Substitutions in a nanobody directed at a bacterial DUF2442 domain

A phenylalanine, flanked by an isoleucine and an aspartate in a loop just beyond a helix, marks the site examined here on a bacterial DUF2442 domain-containing protein. The binder was a nanobody, with three variable loops called CDR1, CDR2 and CDR3. All structures and binding effects described below were computed, and none was measured.

Target sequence: MKPHHHVSDLKFENDFLIVTIDGETKRYALKEISPILLNAPTAARNIFDISPSGYGIHWPVLDEDISIDGLLGIRHAPHRKKESALSNRLAQ

Starting nanobody sequence: QVQLVESGGGVVQTGDSLMLSCTVSGHISSIFALGWFRQTPRKQREFVAAITTDEDYTIYGNSVKGRFTVSRDNAKNMVYLRMNSLKPEDTAVYFCAVYGRVPDDGLNLSNPDYWGQGTQVTVSS

Predicted complex (target, then binder):
């Protein structure tokens, strides 16, 4: 099954999250998307797992999750963020 | 070249413990983290555990959390995986992994830079 989104090249610059989603590089201010990431130690926020299913990014040291559809502003009825299930998918 | 050699695999019974070790050698400009993955023939590789070299953060896959412990020996460039309360579902080839990226570029746990050859762990009922 094809992943929901293709996510790559995640990094942090000047309190922004930079990430490539479906071939387009996006830039998000951390203060708008995650105060936890904004205020985190650099080493902790630089450890992440991009879900191979393409639904989200998990920061295991911080226990923080960001959905890809949430970053893109996509709304869908019944889909919920998969905080626990996403953690179970880290090794795929 | 970087070389990763796993050891400690074998056949054990449900409920047993086993310790895997991995020696990392060769030329790496830096090692940011060391970890373990596992694979069965019909599944993609599954993240098991990792430990960072800078802050000693440990990270575990949910299926092993509370049962497995990752550790390292700084002086010997070795990483260990202690596996307790083993289950038949833990049967897999276990791979040592090295993450050689610098911290400011981020560490995607699903994408290590180097892999070992693997060691078989088989847990009998």
């Amino acid at each position: 099954m094809k992943p929901h989104h293709h996510v790559s090249d995640l990094k942090f610059e000047n309190d922004f999250l930079i990430v490539t989603i479906d071939g387009e590089t996006k830039r998000y201010a951390l203060k708008e998307i995650s105060p936890i990431l904004l205020n985190a130690p650099t080493a902790a926020r630089n450890i992440f797992d991009i879900s191979p299913s393409g639904y989200g990014i998990h920061w295991p040291v911080l226990d923080e999750d960001i959905s890809i559809d949430g970053l893109l502003g996509i709304r869908h009825a019944p889909h919920r963020k998969k905080e626990s299930a996403l953690s179970n998918r880290l090794a795929q | 070249q970087v070389q990763l050699v796993e050891s400690g695999g074998g056949v054990v019974q449900t409920g047993d413990s086993l310790m895997l070790s991995c020696t990392v050698s060769g030329h790496i400009s830096s090692i940011f983290a060391l970890g373990w993955f596992r694979q069965t023939p019909r599944k993609q590789r599954e993240f098991v555990a990792a430990i960072t070299t800078d802050e000693d953060y440990t990270i575990y896959g949910n299926s092993v959390k509370g049962r497995f412990t990752v550790s390292r020996d700084n002086a010997k460039n070795m990483v260990y995986l202690r596996m307790n309360s083993l289950k038949p579902e833990d049967t897999a080839v276990y791979f040592c992994a090295v993450y050689g990226r610098v911290p400011d570029d981020g560490l995607n746990l699903s994408n290590p830079d180097y892999w070992g050859q693997g060691t078989q762990v088989t847990v009998s009922s």

Residues are numbered sequentially along each chain, not by an antibody convention. Each mutant was made from the best design so far, called the reference, and compared with it. The first reference was the starting nanobody, which could not be placed on the target with confidence.

D104E lengthened an acidic side chain in CDR3, where Asp104 had no reliable contacts to examine. The mutant ranked about level with the start and was not kept. Glu104 only grazed target Lys11, and the longer reach brought no evident benefit.

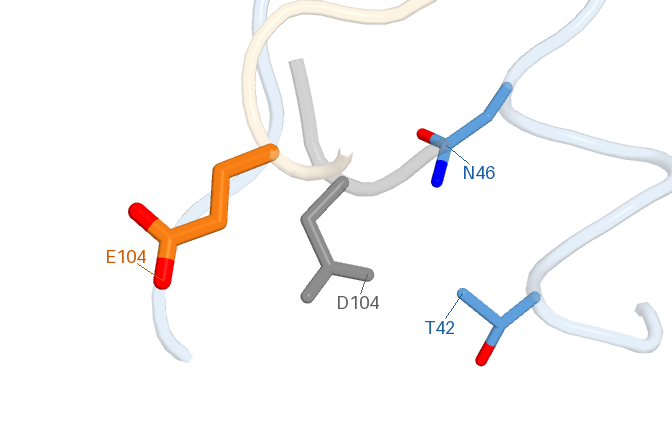
D104E with target Thr42 and Asn46, showing the old side chain in gray, the new one in orange and target residues in blue. Only one of the repeated predictions is pictured each time, with dashes for its possible hydrogen bonds; the discussion ignores those that don't recur across predictions.

L107V shortened a hydrophobic CDR3 residue, Leu107, which likewise had no defined partners. Predicted affinity increased greatly, and this mutant became the reference. The backbone of Val107 formed hydrogen bonds with the backbone of target Asn46 and Phe48. Valine branches close to the main chain and favors an extended conformation, which may have helped CDR3 lie alongside the target loop.

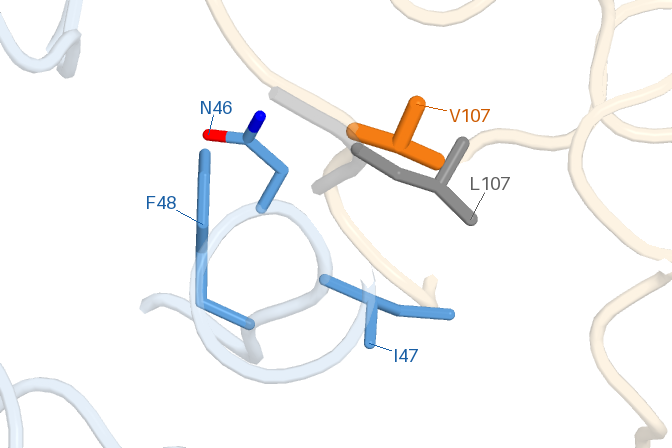
L107V with target Asn46, Ile47 and Phe48.

Y57W+I59M altered CDR2, where Tyr57 packed against target Ala43, Ala44 and Val61, and Ile59 against target Ile47, Pro60 and Val61. The pair came out behind in the prediction. Trp57 added a contact with Ile47, but Met59 lost that residue, and binder Phe32 lost Ala43. The bulkier ring or the more flexible methionine may have disturbed the packing, but their effects could not be separated.

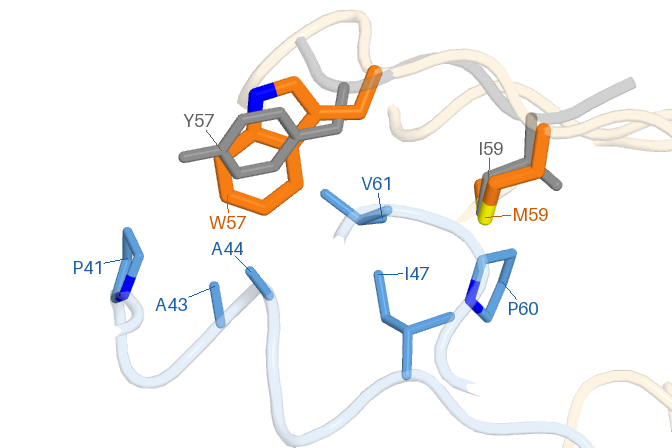
Y57W+I59M with target Pro41, Ala43, Ala44, Ile47, Pro60 and Val61.

V107T placed a hydroxyl on the residue whose backbone paired with target Asn46 and Phe48. The modelled interaction got weaker. Thr107 retained those hydrogen bonds and has nearly the shape of valine, so the cost probably came from putting a polar group near the hydrophobic target residue Ile47.

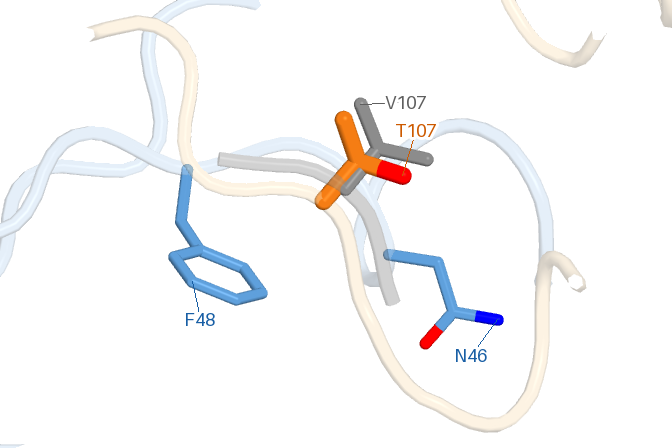
V107T with target Asn46 and Phe48.

G106F introduced an aromatic ring at CDR3 Gly106, which lightly touched target Leu10, Asn46 and Phe48. This mutant ranked far lower, and no dependable binding mode remained. The space among those target residues was probably too tight for a large side chain.

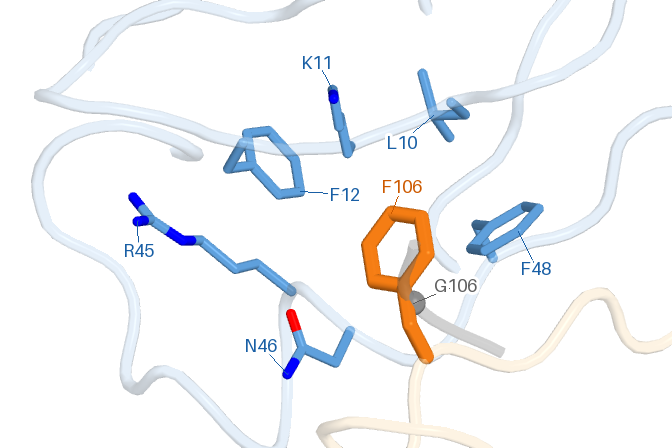
G106F with target Leu10, Lys11, Phe12, Arg45, Asn46 and Phe48.

Y57H put a smaller, more polar ring in place of the tyrosine resting on target Ala43, Ala44 and Val61. Predicted affinity decreased. His57 touched the same residues, so the contacts alone did not explain the loss, although histidine may be a poorer match for so nonpolar a patch.

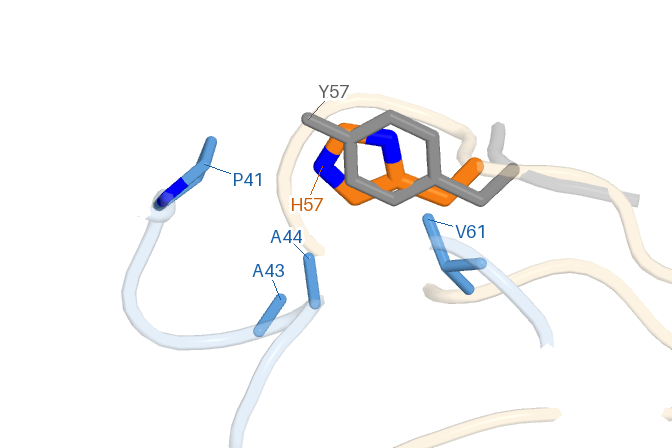
Y57H with target Pro41, Ala43, Ala44 and Val61.

Y57A+D104L removed the ring that covered target Ala43, Ala44 and Val61, and replaced an aspartate that brushed target Lys11 and Phe12. The mutant fell far behind in the prediction and could not be positioned reliably. Lost packing in CDR2, a new hydrophobic group in CDR3, or both could have been responsible.

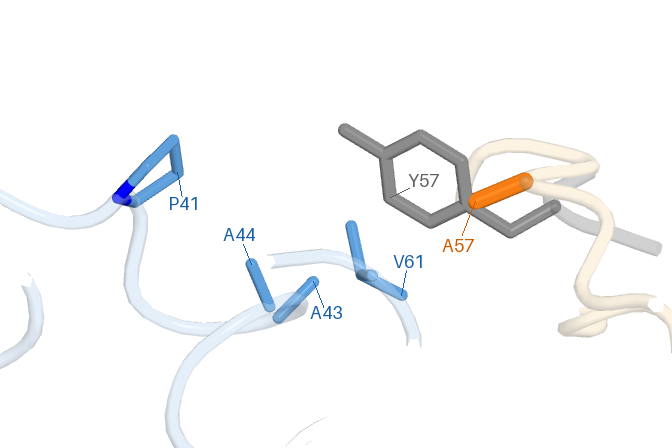
The Y57A substitution with target Pro41, Ala43, Ala44 and Val61.

V107P put proline at the position that was hydrogen bonded through its backbone to target Asn46 and Phe48. The modelled interaction became much weaker, and the placement of the nanobody was again uncertain. Proline lacks an amide hydrogen and restricts the main chain, either of which would be expected to disrupt this pairing.

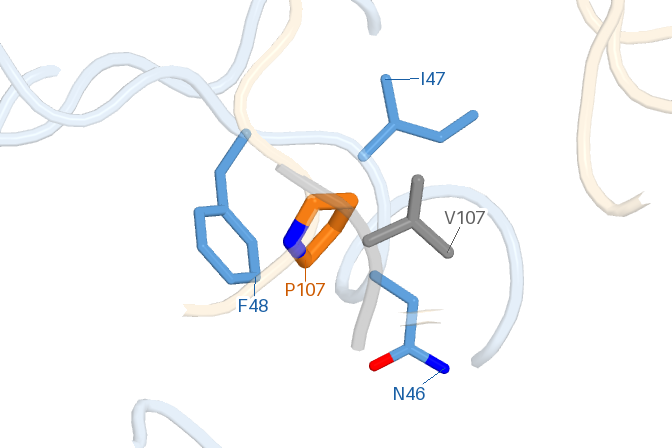
V107P with target Asn46, Ile47 and Phe48.

G106D brought a carboxylate to the glycine that skimmed target Leu10, Asn46 and Phe48. Predicted affinity dropped sharply, leaving no well-defined complex. As with phenylalanine, crowding was a plausible cause, here compounded by a charge beside hydrophobic side chains. Val107 was still the only substitution carried forward.

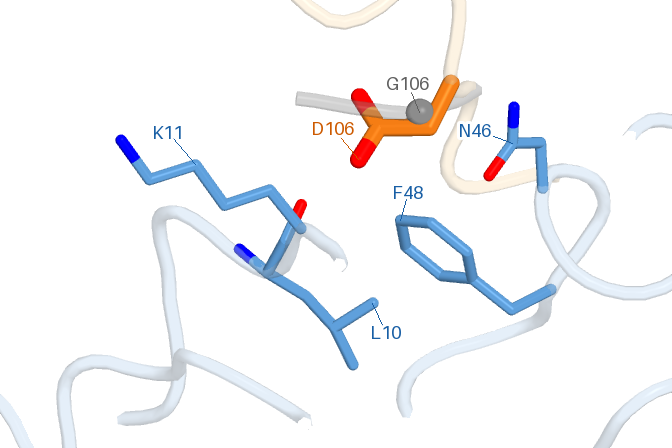
G106D with target Leu10, Lys11, Asn46 and Phe48.

N108R replaced a CDR3 asparagine that packed against target Phe48. The mutant ranked higher and became the reference. Arg108 kept that contact, extended to target Asp49 and Ile50, and formed a salt bridge with Asp49, while binder Tyr57 gained target Pro41. A long side chain ending in a positive charge appeared to suit this mixed hydrophobic and acidic surface.

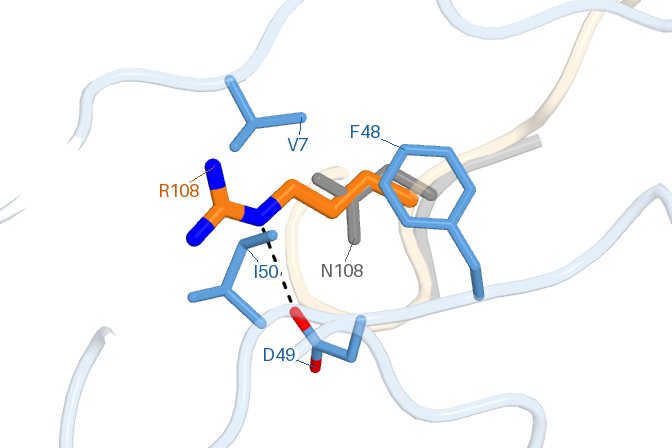
N108R with target Val7, Phe48, Asp49 and Ile50.

A33L+D105Y enlarged Ala33 in CDR1, which had no consistent target contact, and Asp105 in CDR3, which only grazed target Leu10, Lys11 and Asn46. The modelled interaction got stronger, and both substitutions entered the reference. Leu33 packed against target Ile47 and Tyr105 against target Asp9 and Lys11. Elsewhere in the binder, Glu55 gained Ala43, while Tyr57 lost Pro41 and Leu109 lost Ile47. The new hydrophobic contact and the removal of a negative charge near Asp9 were both plausible benefits, but neither substitution was tested alone.

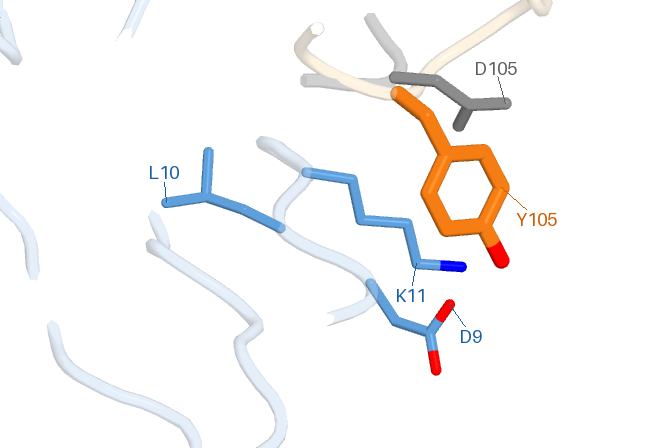
The D105Y substitution with target Asp9, Leu10 and Lys11.

P103G+G106A changed CDR3 at Pro103, which had no stable contact, and at Gly106, whose backbone by then formed a hydrogen bond with that of target Leu10. The pair came out ahead in the prediction and was adopted as the reference. Ala106 preserved the bond and packed against target Leu10, Asn46 and Phe48, while Gly103 made no lasting contact. Binder Arg101 gained target Asn46, and binder Asp104 settled against target Lys11. A methyl group may have filled a space too small for phenylalanine or aspartate, although greater loop freedom at position 103 could also have contributed.

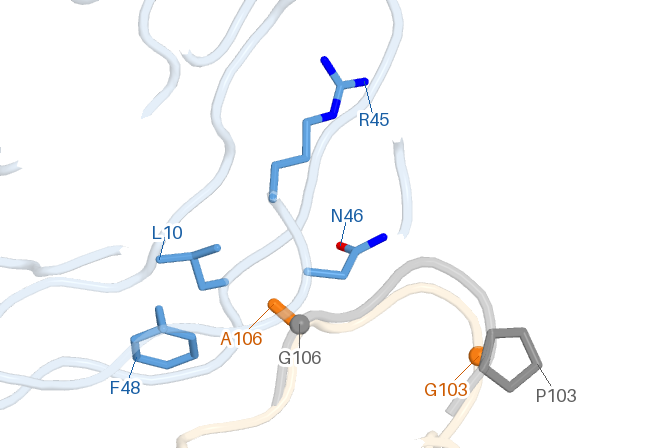
P103G+G106A with target Leu10, Arg45, Asn46 and Phe48.

R108N reversed an earlier substitution, removing the arginine that lay against target Phe48, Asp49 and Ile50 and paired its charge with Asp49. Predicted affinity was essentially unchanged, and the reference kept Arg108. Asn108 touched only Phe48, and binder Asp104 lost Lys11. The salt bridge therefore seemed dispensable in this background, perhaps because the intervening substitutions held the loop well enough.

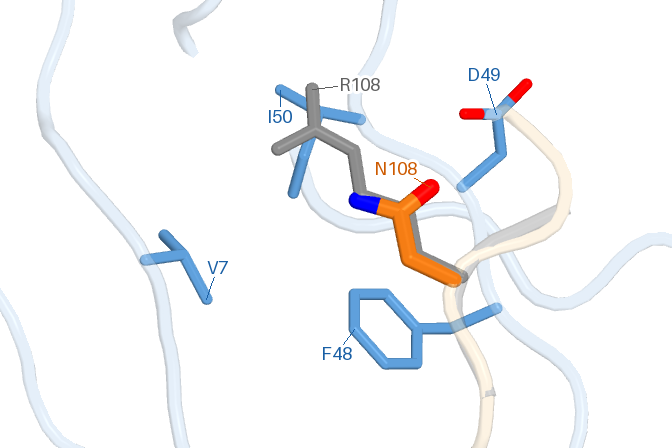
R108N with target Val7, Phe48, Asp49 and Ile50.

Y105L exchanged the ring lying against target Asp9 and Lys11 for an aliphatic side chain. The mutant ranked about the same and was set aside. Leu105 packed against the same residues, binder Arg101 gained a hydrogen bond to target Asn46, and binder Asp104 lost Lys11. Neither the ring nor the hydroxyl of tyrosine appeared necessary here.

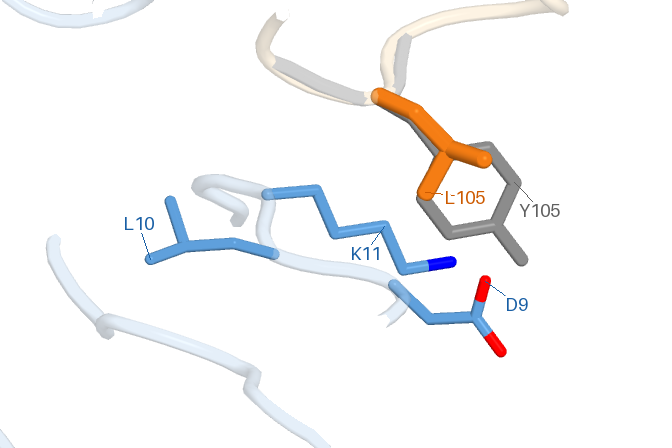
Y105L with target Asp9, Leu10 and Lys11.

I59Y+R101Y introduced tyrosines at Ile59, which contacted target Ile47, Pro60 and Val61, and at CDR3 Arg101, which contacted target Asn46. The modelled interaction weakened markedly. Tyr59 retained only Pro60, and Tyr101 had no persistent partner. Binder Tyr57 also lost Ala44, and Asp104 lost Lys11. The rings apparently fitted less well than the residues they replaced, but the loss could not be assigned to either one.

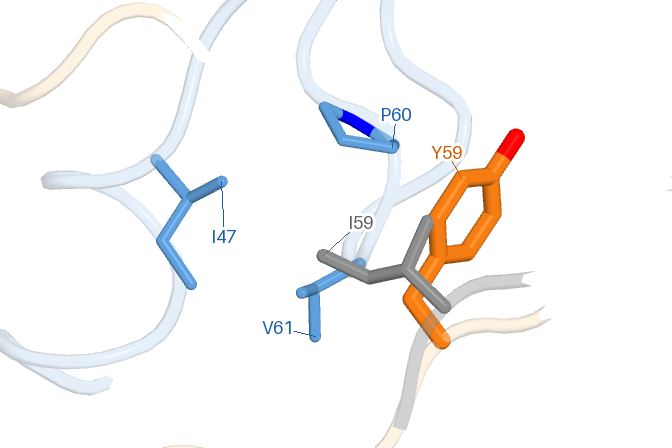
The I59Y substitution with target Ile47, Pro60 and Val61.

Y57V shrank the CDR2 tyrosine, which in this reference covered target Pro41, Ala43, Ala44 and Val61. The mutant came out roughly even in the prediction and was not adopted. Val57 touched only Val61, and binder Asp104 lost Lys11. The contacts did not explain this tolerance. Valine may have suited the nonpolar patch better than histidine had, or the remodelled interface may have depended less on this position.

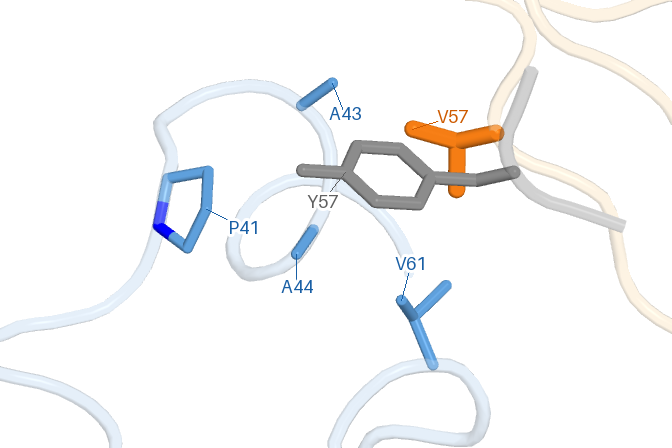
Y57V with target Pro41, Ala43, Ala44 and Val61.

D104N neutralized the aspartate that packed against target Lys11. Predicted affinity hardly moved, and the reference stood. Asn104 kept the Lys11 contact, while binder Arg101 lost target Asn46. Together with the neutral result for glutamate, this suggested that neither the charge nor the exact length of this side chain mattered much.

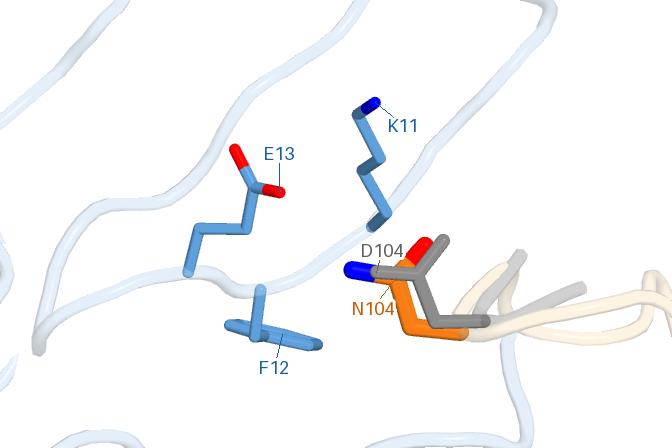
D104N with target Lys11, Phe12 and Glu13.

The best design overall carried A33L+P103G+D105Y+G106A+L107V+N108R. It ranked far higher than the starting nanobody, and its interface was predicted with confidence.

Final nanobody sequence: QVQLVESGGGVVQTGDSLMLSCTVSGHISSIFLLGWFRQTPRKQREFVAAITTDEDYTIYGNSVKGRFTVSRDNAKNMVYLRMNSLKPEDTAVYFCAVYGRVGDYAVRLSNPDYWGQGTQVTVSS

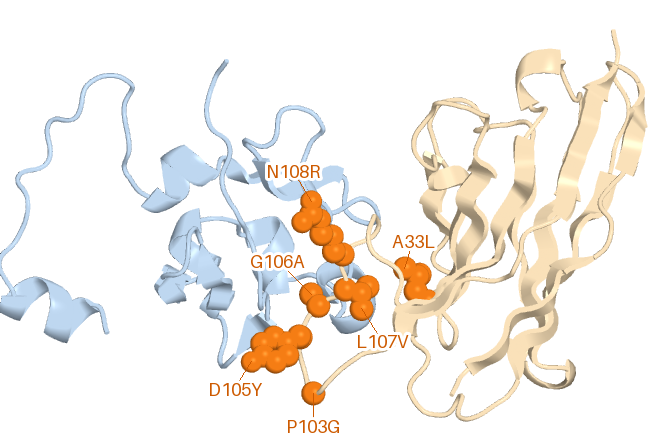
The final complex, with the target in pale blue, the binder in pale orange and side chains that differ from the start as orange spheres.

The predictions favored, above all, a CDR3 that paired backbone to backbone with the target: Ala106 with target Leu10, Val107 with Asn46 and Phe48, and Leu109 with Phe48. Position 107 did best with a compact, branched, nonpolar side chain, and leucine, threonine and proline all ranked below valine. Position 106 accommodated glycine or alanine, while the bulk of phenylalanine and the carboxylate of aspartate were strongly disfavored.

Around this pairing, the models favored hydrophobic cover for target Ile47, supplied by binder Phe32, Leu33, Ile59, Val107 and Leu109. Ile59 also reached target Pro60 and Val61, and both double mutants that replaced it ranked lower, including the one that also removed Arg101 from target Asn46. At position 57, tyrosine or valine served against the nonpolar patch around Val61, whereas histidine was disfavored and tryptophan and alanine appeared only in lower-ranking pairs.

The edges were more permissive. Position 105 accepted tyrosine or leucine, and position 104 accepted aspartate, glutamate or asparagine. Target Asp49 received a hydrogen bond from binder Ser110 and a salt bridge from Arg108, but the arginine helped only in the earlier background. The predictions thus favored preserving the backbone pairing and close nonpolar packing ahead of adding charge pairs or large rings.